An antibody Fv against a PemK/MazF family toxin

The surface this antibody covered combined an exposed loop, the edge of a tyrosine-bearing strand and the start of the target's chain. The target was a type II toxin-antitoxin system PemK/MazF family toxin from a Candidatus Pacearchaeota archaeon. All structures and binding outcomes here were predicted by computer, and none came from an experiment.

Target sequence: MKKEYHKGEVIISHFPFSNLKSSIKRPAVVIANLKGEDLILCQITSKSHISDPYQINLGINDFSEGGLKRESFIKPSIIFTIRKSLILYYAGKVSEKKIKEVEEKICEIICG

Starting Fv: VH: EVQLLESGGGLVQPGGSLRLSCAASGFTLSDYTTSWVRQAPGKGLEWVSAISKGDGSTYYADSVKGRFTISRDNSKNTLYLQMNSLRAEDTAVYYCAKLNFFDGYWGQGTLVTVSS VL: DIQMTQSPSSLSASVGDRVTITCRASQSIGTPVNWYQQKPGKAPKLLIYAFDELQSGVPSRFSGSGSGTDFTLTISSLQPEDFATYYCQQWEGGYISTFGQGTKVEIK

Predicted structure:
Amino acid sequence: MKKEYHKGEVIISHFPFSNLKSSIKRPAVVIANLKGEDLILCQITSKSHISDPYQINLGINDFSEGGLKRESFIKPSIIFTIRKSLILYYAGKVSEKKIKEVEEKICEIICG
Amino acid sequence: EVQLLESGGGLVQPGGSLRLSCAASGFTLSDYTTSWVRQAPGKGLEWVSAISKGDGSTYYADSVKGRFTISRDNSKNTLYLQMNSLRAEDTAVYYCAKLNFFDGYWGQGTLVTVSS
Amino acid sequence: DIQMTQSPSSLSASVGDRVTITCRASQSIGTPVNWYQQKPGKAPKLLIYAFDELQSGVPSRFSGSGSGTDFTLTISSLQPEDFATYYCQQWEGGYISTFGQGTKVEIK
């Protein structure tokens, strides 16, 4: 288990579906460390939603370290808190440019 | 198609030097971390060195640190391993590899023999 | 630095047998573990990435499992072409790789 996670790092974890009866492995990008053992994450998906005005492209060239096998999308509108103990593994880190783009989009959503 | 073609292996005396080359095609070398991995005759795989994508930070196994230098020439899409102060225990097939969390592509290897 | 220890170092099995190879990391670091197959005179070939994900073109008789420090490669029904040496590999960060010492599988 990786002991410390930093903003911009990408992790894989199980996330429950809305029905609460099942979960799947999904990637997410770390937005913030909270005091204690919790992280604020932003969801990543391989599925583009044409109608989602907030989604951000995430390709292999957007990773400074590691990566995901498929071209993916960061969903700034889908933010959640998770306990570090639920993280399955570390999958990489996005570039400084990409994480700034994500932060700006989140601020647009919250502050606008 | 990802391809990696090593060259430059051969017979060299202890204390000698050799430079290995790896011509890459099917991907841009500077966009990915690339590595050298070696395998002594009849032995397992040993990671030797890697150079990161982008800024080109370099990483070395303790067994070669200070003696080997990994580098790349982006204009030729070629990875290099400069091997100095060679020892008998450096005798191995050296593989150039494009290794990451979700795939792994290897060249055919080039044999380096360090012998008097 | 992590160390990866494979068990067994070698084994002999018959066609159709279930084969299990284990790999133990000296500490849990939370990074991907991959499995490679190497046939004599050939470069290694990726079978499993990220613990349990089957690489494209790899037969479904191969599977991976494990977490923390203990990882397993399973061949559900051994075939003659599976004679090879198998390596686990774990990443330290995104750049440093550590391989297990290998497990040689011989077909009886």
């Amino acid at each position: 288990m990786k002991k410390e996670y930093h903003k911009g790092e990408v992790i894989i974890s199980h996330f429950p579906f809305s029905n609460l009866k099942s979960s799947i492995k999904r990637p997410a990008v770390v937005i913030a460390n909270l005091k204690g053992e919790d992280l604020i994450l932003c969801q990543i998906t391989s599925k583009s939603h044409i109608s989602d005005p907030y989604q951000i492209n995430l390709g292999i060239n957007d990773f400074s370290e590691g990566g995901l096998k498929r071209e993916s999308f960061i969903k700034p509108s889908i933010i959640f808190t998770i306990r570090k103990s639920l993280i399955l593994y570390y999958a990489g880190k996005v570039s400084e440019k990409k994480i700034k783009e994500v932060e700006e989009k989140i601020c647009e959503i919250i502050c606008g | 198609e990802v391809q990696l073609l090593e060259s430059g292996g051969g017979l060299v005396q202890p204390g000698g030097s050799l430079r290995l080359s790896c011509a890459a095609s099917g991907f841009t070398l500077s966009d990915y971390t690339t590595s050298w991995v070696r395998q002594a005759p009849g032995k397992g795989l040993e990671w030797v060195s890697a150079i990161s994508k982008g800024d080109g930070s370099t990483y070395y196994a303790d067994s070669v640190k200070g003696r080997f230098t990994i580098s790349r020439d982006n204009s030729k899409n070629t990875l290099y391993l400069q091997m100095n102060s060679l020892r008998a225990e450096d005798t191995a097939v050296y593989y150039c590899a494009k290794l990451n969390f979700f795939d792994g592509y290897w060249g055919q290897g080039t044999l380096v023999t360090v012998s008097s | 630095d992590i160390q990866m220890t494979q068990s067994p170092s070698s084994l002999s099995a018959s066609v159709g047998d279930r084969v299990t190879i284990t790999c133990r990391a000296s500490q849990s670091i939370g990074t991907p573990v991959n499995w490679y197959q190497q046939k004599p005179g050939k470069a290694p070939k990726l079978l499993i990435y990220a613990f349990d994900e089957l690489q494209s073109g790899v037969p479904s008789r191969f599977s991976g499992s494990g977490s923390g420090t203990d990882f397993t490669l399973t061949i559900s029904s051994l075939q003659p072409e599976d004679f090879a040496t198998y390596y686990c590999q774990q990443w330290e960060g995104g750049y440093i790789s550590t391989f297990g010492q290998g497990t040689k599988v011989e077909i009886k």

Numbering runs sequentially along each chain, without a standard antibody scheme. Antibody residues are marked heavy or light, and all others belong to the target. Each round altered the working design, the best so far, and was compared with it.

The first round tried light P32Q in CDR-L1, where the proline rested against target Y89. The variant came out far behind in the prediction, with no reliable placement on the target. Proline may have both stiffened the loop and offered the tyrosine a compact nonpolar surface.

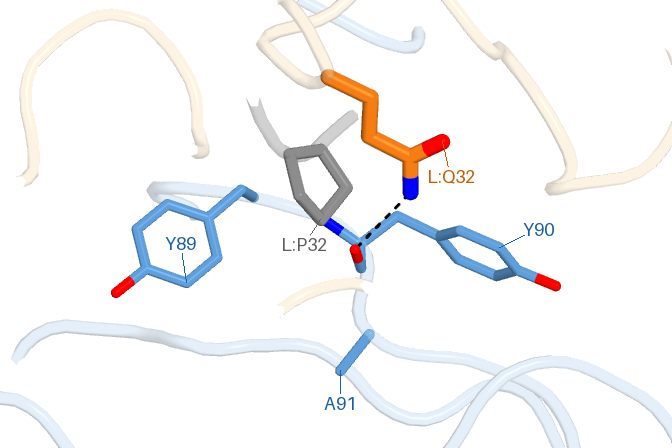
Light P32Q near target Y89, Y90 and A91, with the old side chain gray, the new one orange and target residues blue. These views use one predicted model apiece and draw its polar contacts as dashes; the discussion ignores those that don't recur across predictions.

Next came light D52N and light S56A in CDR-L2. The aspartate formed a salt bridge with target K25, while the serine made no lasting contact. The pair was predicted to bind more weakly. Asparagine still hydrogen-bonded to K25, so losing the charge attraction was a plausible cause, though the substitutions were not tested separately.

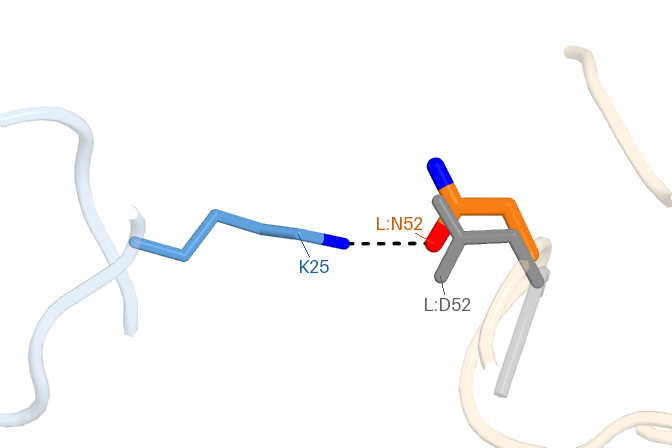
Light D52N beside target K25.

Heavy F101Q replaced a CDR-H3 ring that lay against target G66, Y90 and A91. This design came out behind in the prediction. Glutamine kept only the A91 contact, and light Q55 lost its hydrogen bond to target K69. A flexible amide probably covered this patch less well than a flat ring.

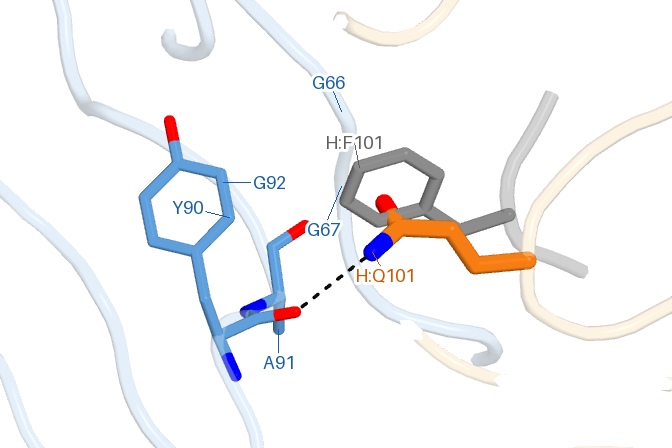
Heavy F101Q among target G66, G67, Y90, A91 and G92.

Heavy F101E changed the same ring, together with light Y95F in CDR-L3, whose tyrosine hydrogen-bonded to the backbone of target S64 and leaned on E65. Predicted binding was far weaker, and no dependable complex emerged. Burying a carboxylate could have been costly, as could removing the tyrosine hydroxyl.

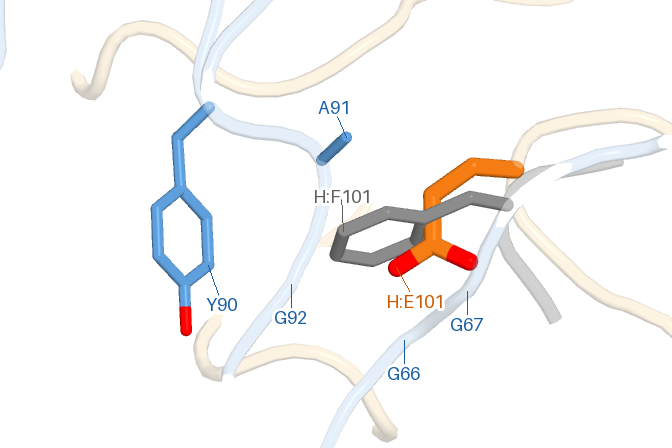
Heavy F101E with target G66, G67, Y90, A91 and G92.

Heavy F102Y added a hydroxyl to the neighboring ring, which touched target I60, G67, L68 and K69. The prediction came out about level, and phenylalanine stayed. Tyrosine gained a hydrogen bond to the L68 backbone but lost contact with I60, perhaps an even trade.

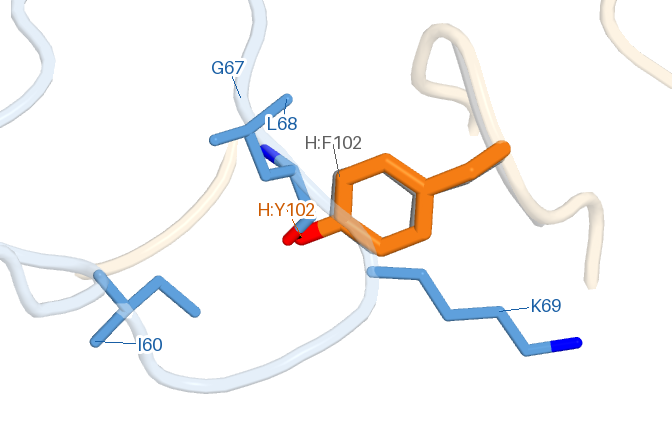
Heavy F102Y against target I60, G67, L68 and K69.

The sixth round paired light T31L with light F51R. The threonine only grazed target Y90, whereas the phenylalanine sat against Y89. This variant fell far behind in the prediction and could not be placed with confidence. Arginine removed an aromatic partner for Y89 and may have been repelled by target K25, but leucine could also have disturbed CDR-L1.

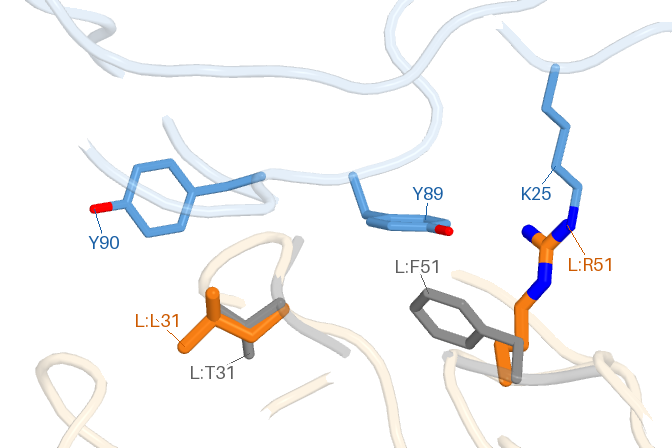
Light F51R and light T31L near target K25, Y89 and Y90.

Light G30R put a side chain on a CDR-L1 glycine whose backbone hydrogen-bonded to that of target Y90. It was predicted to bind more tightly and became the working design. Arginine kept that bond, lay against target K3, Y5 and Y90, hydrogen-bonded to the E4 backbone and formed a salt bridge with E9. Its length and charge apparently reached a site that glycine left unused. Elsewhere, heavy F102 gained contact with target Y89, and light Q55 let go of K69.

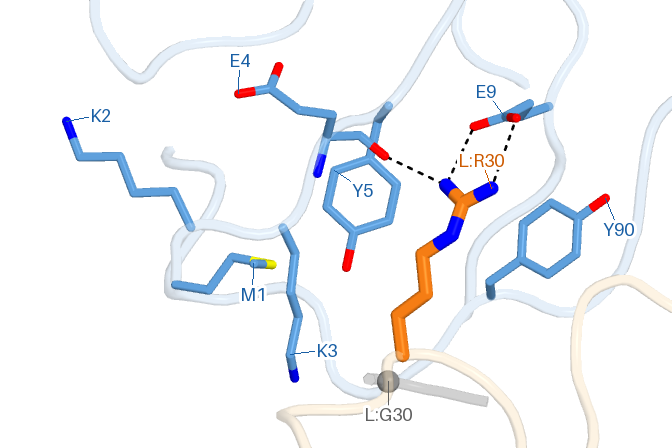
Light G30R with target M1 through Y5, E9 and Y90.

Light E53H altered the other CDR-L2 acid that paired with target K25. The prediction put it behind the working design. Histidine merely brushed target Y89, and heavy F102 lost its contact with that tyrosine. A mostly neutral ring was probably a poor replacement for a carboxylate facing lysine.

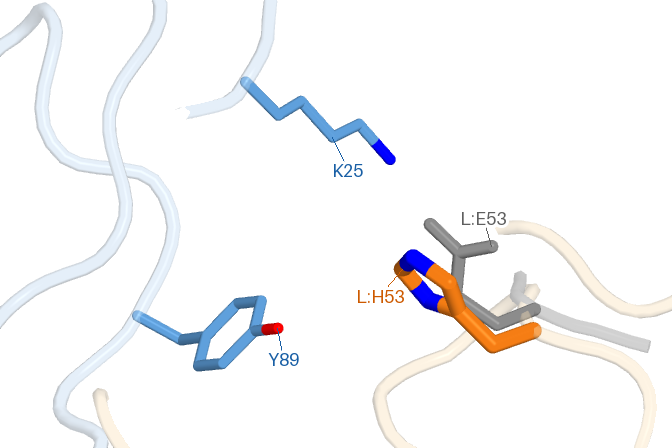
Light E53H near target K25 and Y89.

Heavy K53E was then combined with light S28Q. The CDR-H2 lysine touched target F63 and hydrogen-bonded to the backbones of F63 and G66, while the serine skimmed M1 and K3. The result was far weaker predicted binding, with no trustworthy arrangement of the complex. Glutamate cannot donate hydrogen bonds to backbone carbonyls and may have been repelled by target E65, although the light substitution might have contributed.

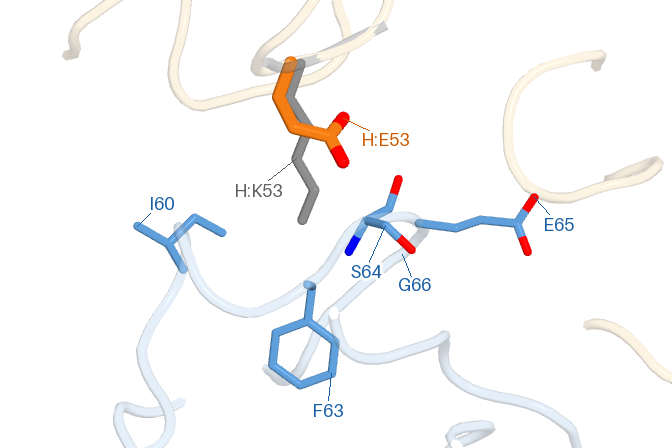
Heavy K53E overlaid on the working design's pose, near target I60 and F63 through G66.

The tenth round joined light Q27A, at a residue just reaching target M1, with light Y95E, at the tyrosine contacting S64 and E65. Predicted binding was essentially unchanged, and neither was kept. Alanine made no persistent contact, and glutamate sat close to the like-charged E65. The contacts did not explain why this was tolerated.

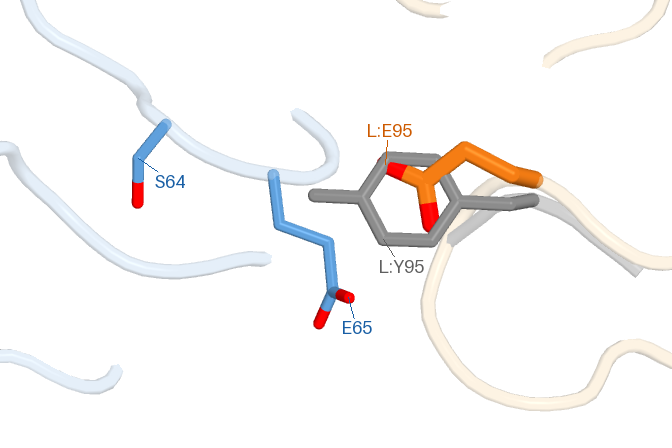
Light Y95E beside target S64 and E65.

Heavy F102I came with light D52L. The phenylalanine now touched target G67, L68, K69, Y89 and A91, and the aspartate still paired with K25. Together they came out far behind in the prediction. Isoleucine retained only L68 and K69, adding a hydrogen bond from its own backbone to K69, while leucine scarcely reached K25. Reduced packing and the lost salt bridge could both have mattered.

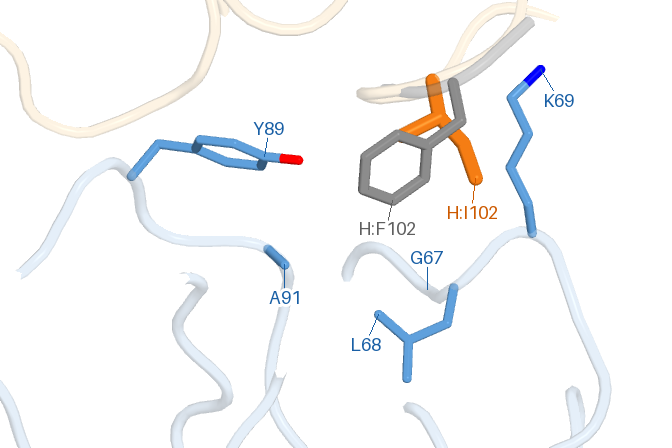
Heavy F102I with target G67, L68, K69, Y89 and A91.

Light S28P replaced the serine that lightly touched target M1 and K3. The prediction showed little difference, so serine remained. Proline settled against M1 while light R30 lost contact with K3, changes that may have offset each other.

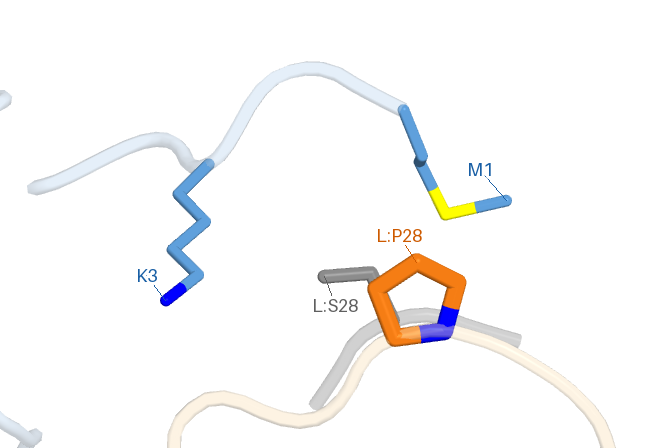
Light S28P near target M1 and K3.

Heavy K53S shortened the lysine that bonded to the target F63 and G66 backbones. On its own, this substitution was predicted to bind more weakly. Serine held no stable contact, probably because it was too short to reach the loop.

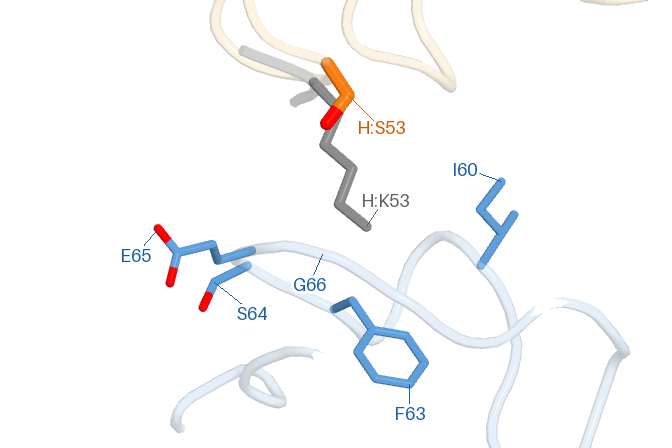
Heavy K53S facing target I60 and F63 through G66.

Heavy K53Q changed that lysine again, alongside heavy D31S in CDR-H1, where the aspartate grazed target I60 and N61. The pair came out ahead in the prediction and was carried forward as the working design. Glutamine preserved the bonds to F63 and G66 and nestled against S64 and E65. Serine hydrogen-bonded to N61, and the light I29 backbone gained a bond to target K3. A long hydrogen-bond donor seemed to suit heavy position 53 even without a charge, but neither substitution could be credited alone.

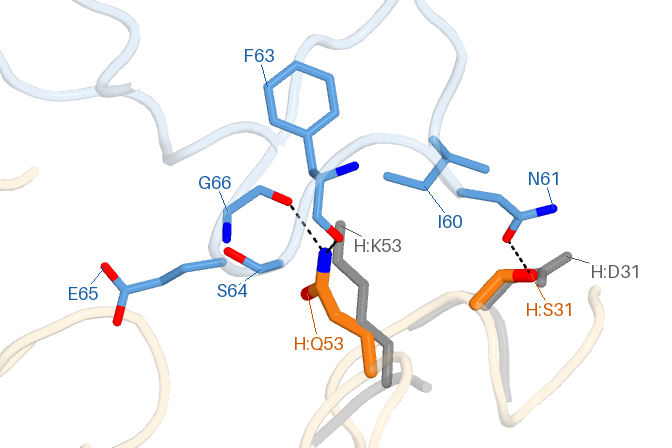
Heavy K53Q and heavy D31S with target I60, N61 and F63 through G66.

Heavy Y32L was tried with light G94P. The tyrosine rested on target I60, and the glycine's backbone hydrogen-bonded to E65. Weaker binding was predicted. Leucine still touched I60, but proline, lacking a backbone NH, met E65 without the hydrogen bond. Heavy S31 also lost its bond to N61, and heavy Q53 its packing against S64 and E65. Either substitution might have unsettled this region.

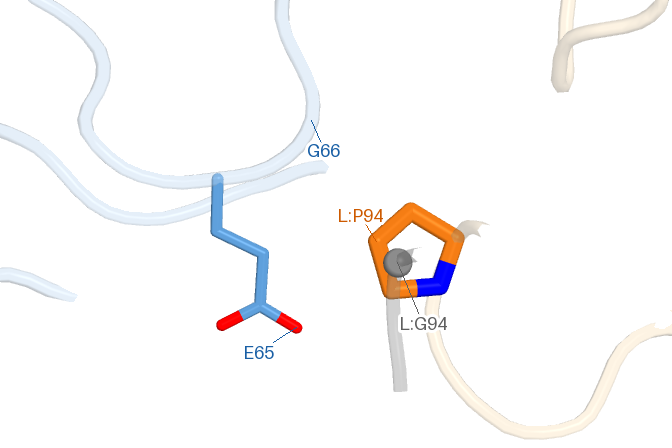
Light G94P beside target E65 and G66.

Heavy F102D put an acid in place of the ring lying on target G67, L68 and K69. It came out behind in the prediction. Aspartate contacted only K69, without forming a salt bridge, and light Y49 lost its hydrogen bond to that lysine. The site appeared to value broad packing over a complementary charge.

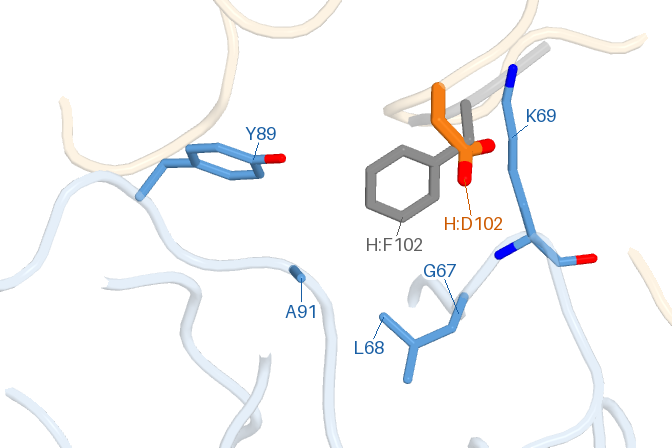
Heavy F102D near target G67, L68, K69, Y89 and A91.

The best design overall carried light G30R, heavy D31S and heavy K53Q. It was predicted to bind far more tightly than the starting Fv, with a confidently modelled interface.

Final Fv: VH: EVQLLESGGGLVQPGGSLRLSCAASGFTLSSYTTSWVRQAPGKGLEWVSAISQGDGSTYYADSVKGRFTISRDNSKNTLYLQMNSLRAEDTAVYYCAKLNFFDGYWGQGTLVTVSS VL: DIQMTQSPSSLSASVGDRVTITCRASQSIRTPVNWYQQKPGKAPKLLIYAFDELQSGVPSRFSGSGSGTDFTLTISSLQPEDFATYYCQQWEGGYISTFGQGTKVEIK

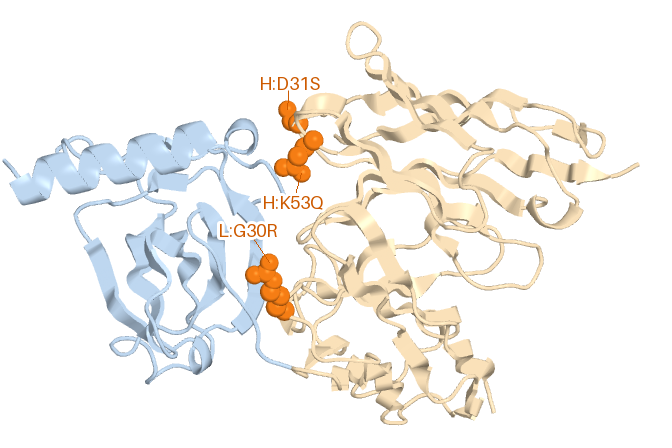
The final complex, with the target pale blue, the binder pale orange and side chains that differ from the start as orange spheres.

The predictions favored an aromatic center, with phenylalanine at heavy 101 against target G66, Y90 and A91, and phenylalanine or tyrosine at heavy 102 along G67 to K69. They favored keeping light P32 and, on the evidence of a paired change, light F51 against target Y89.

Around that center, they favored arginine at light 30 reaching target E9, acids at light 52 and 53 facing K25, and a long donor at heavy 53 for the F63 and G66 backbones, best as glutamine together with heavy S31. Heavy Y32 and light G94 seemed worth retaining, while light 27, 28 and 95 appeared more forgiving. The changes to avoid, by these predictions, were replacing the central rings or light P32 with nonaromatic polar side chains, removing the charges opposite target K25, and making heavy 53 short or, probably, acidic.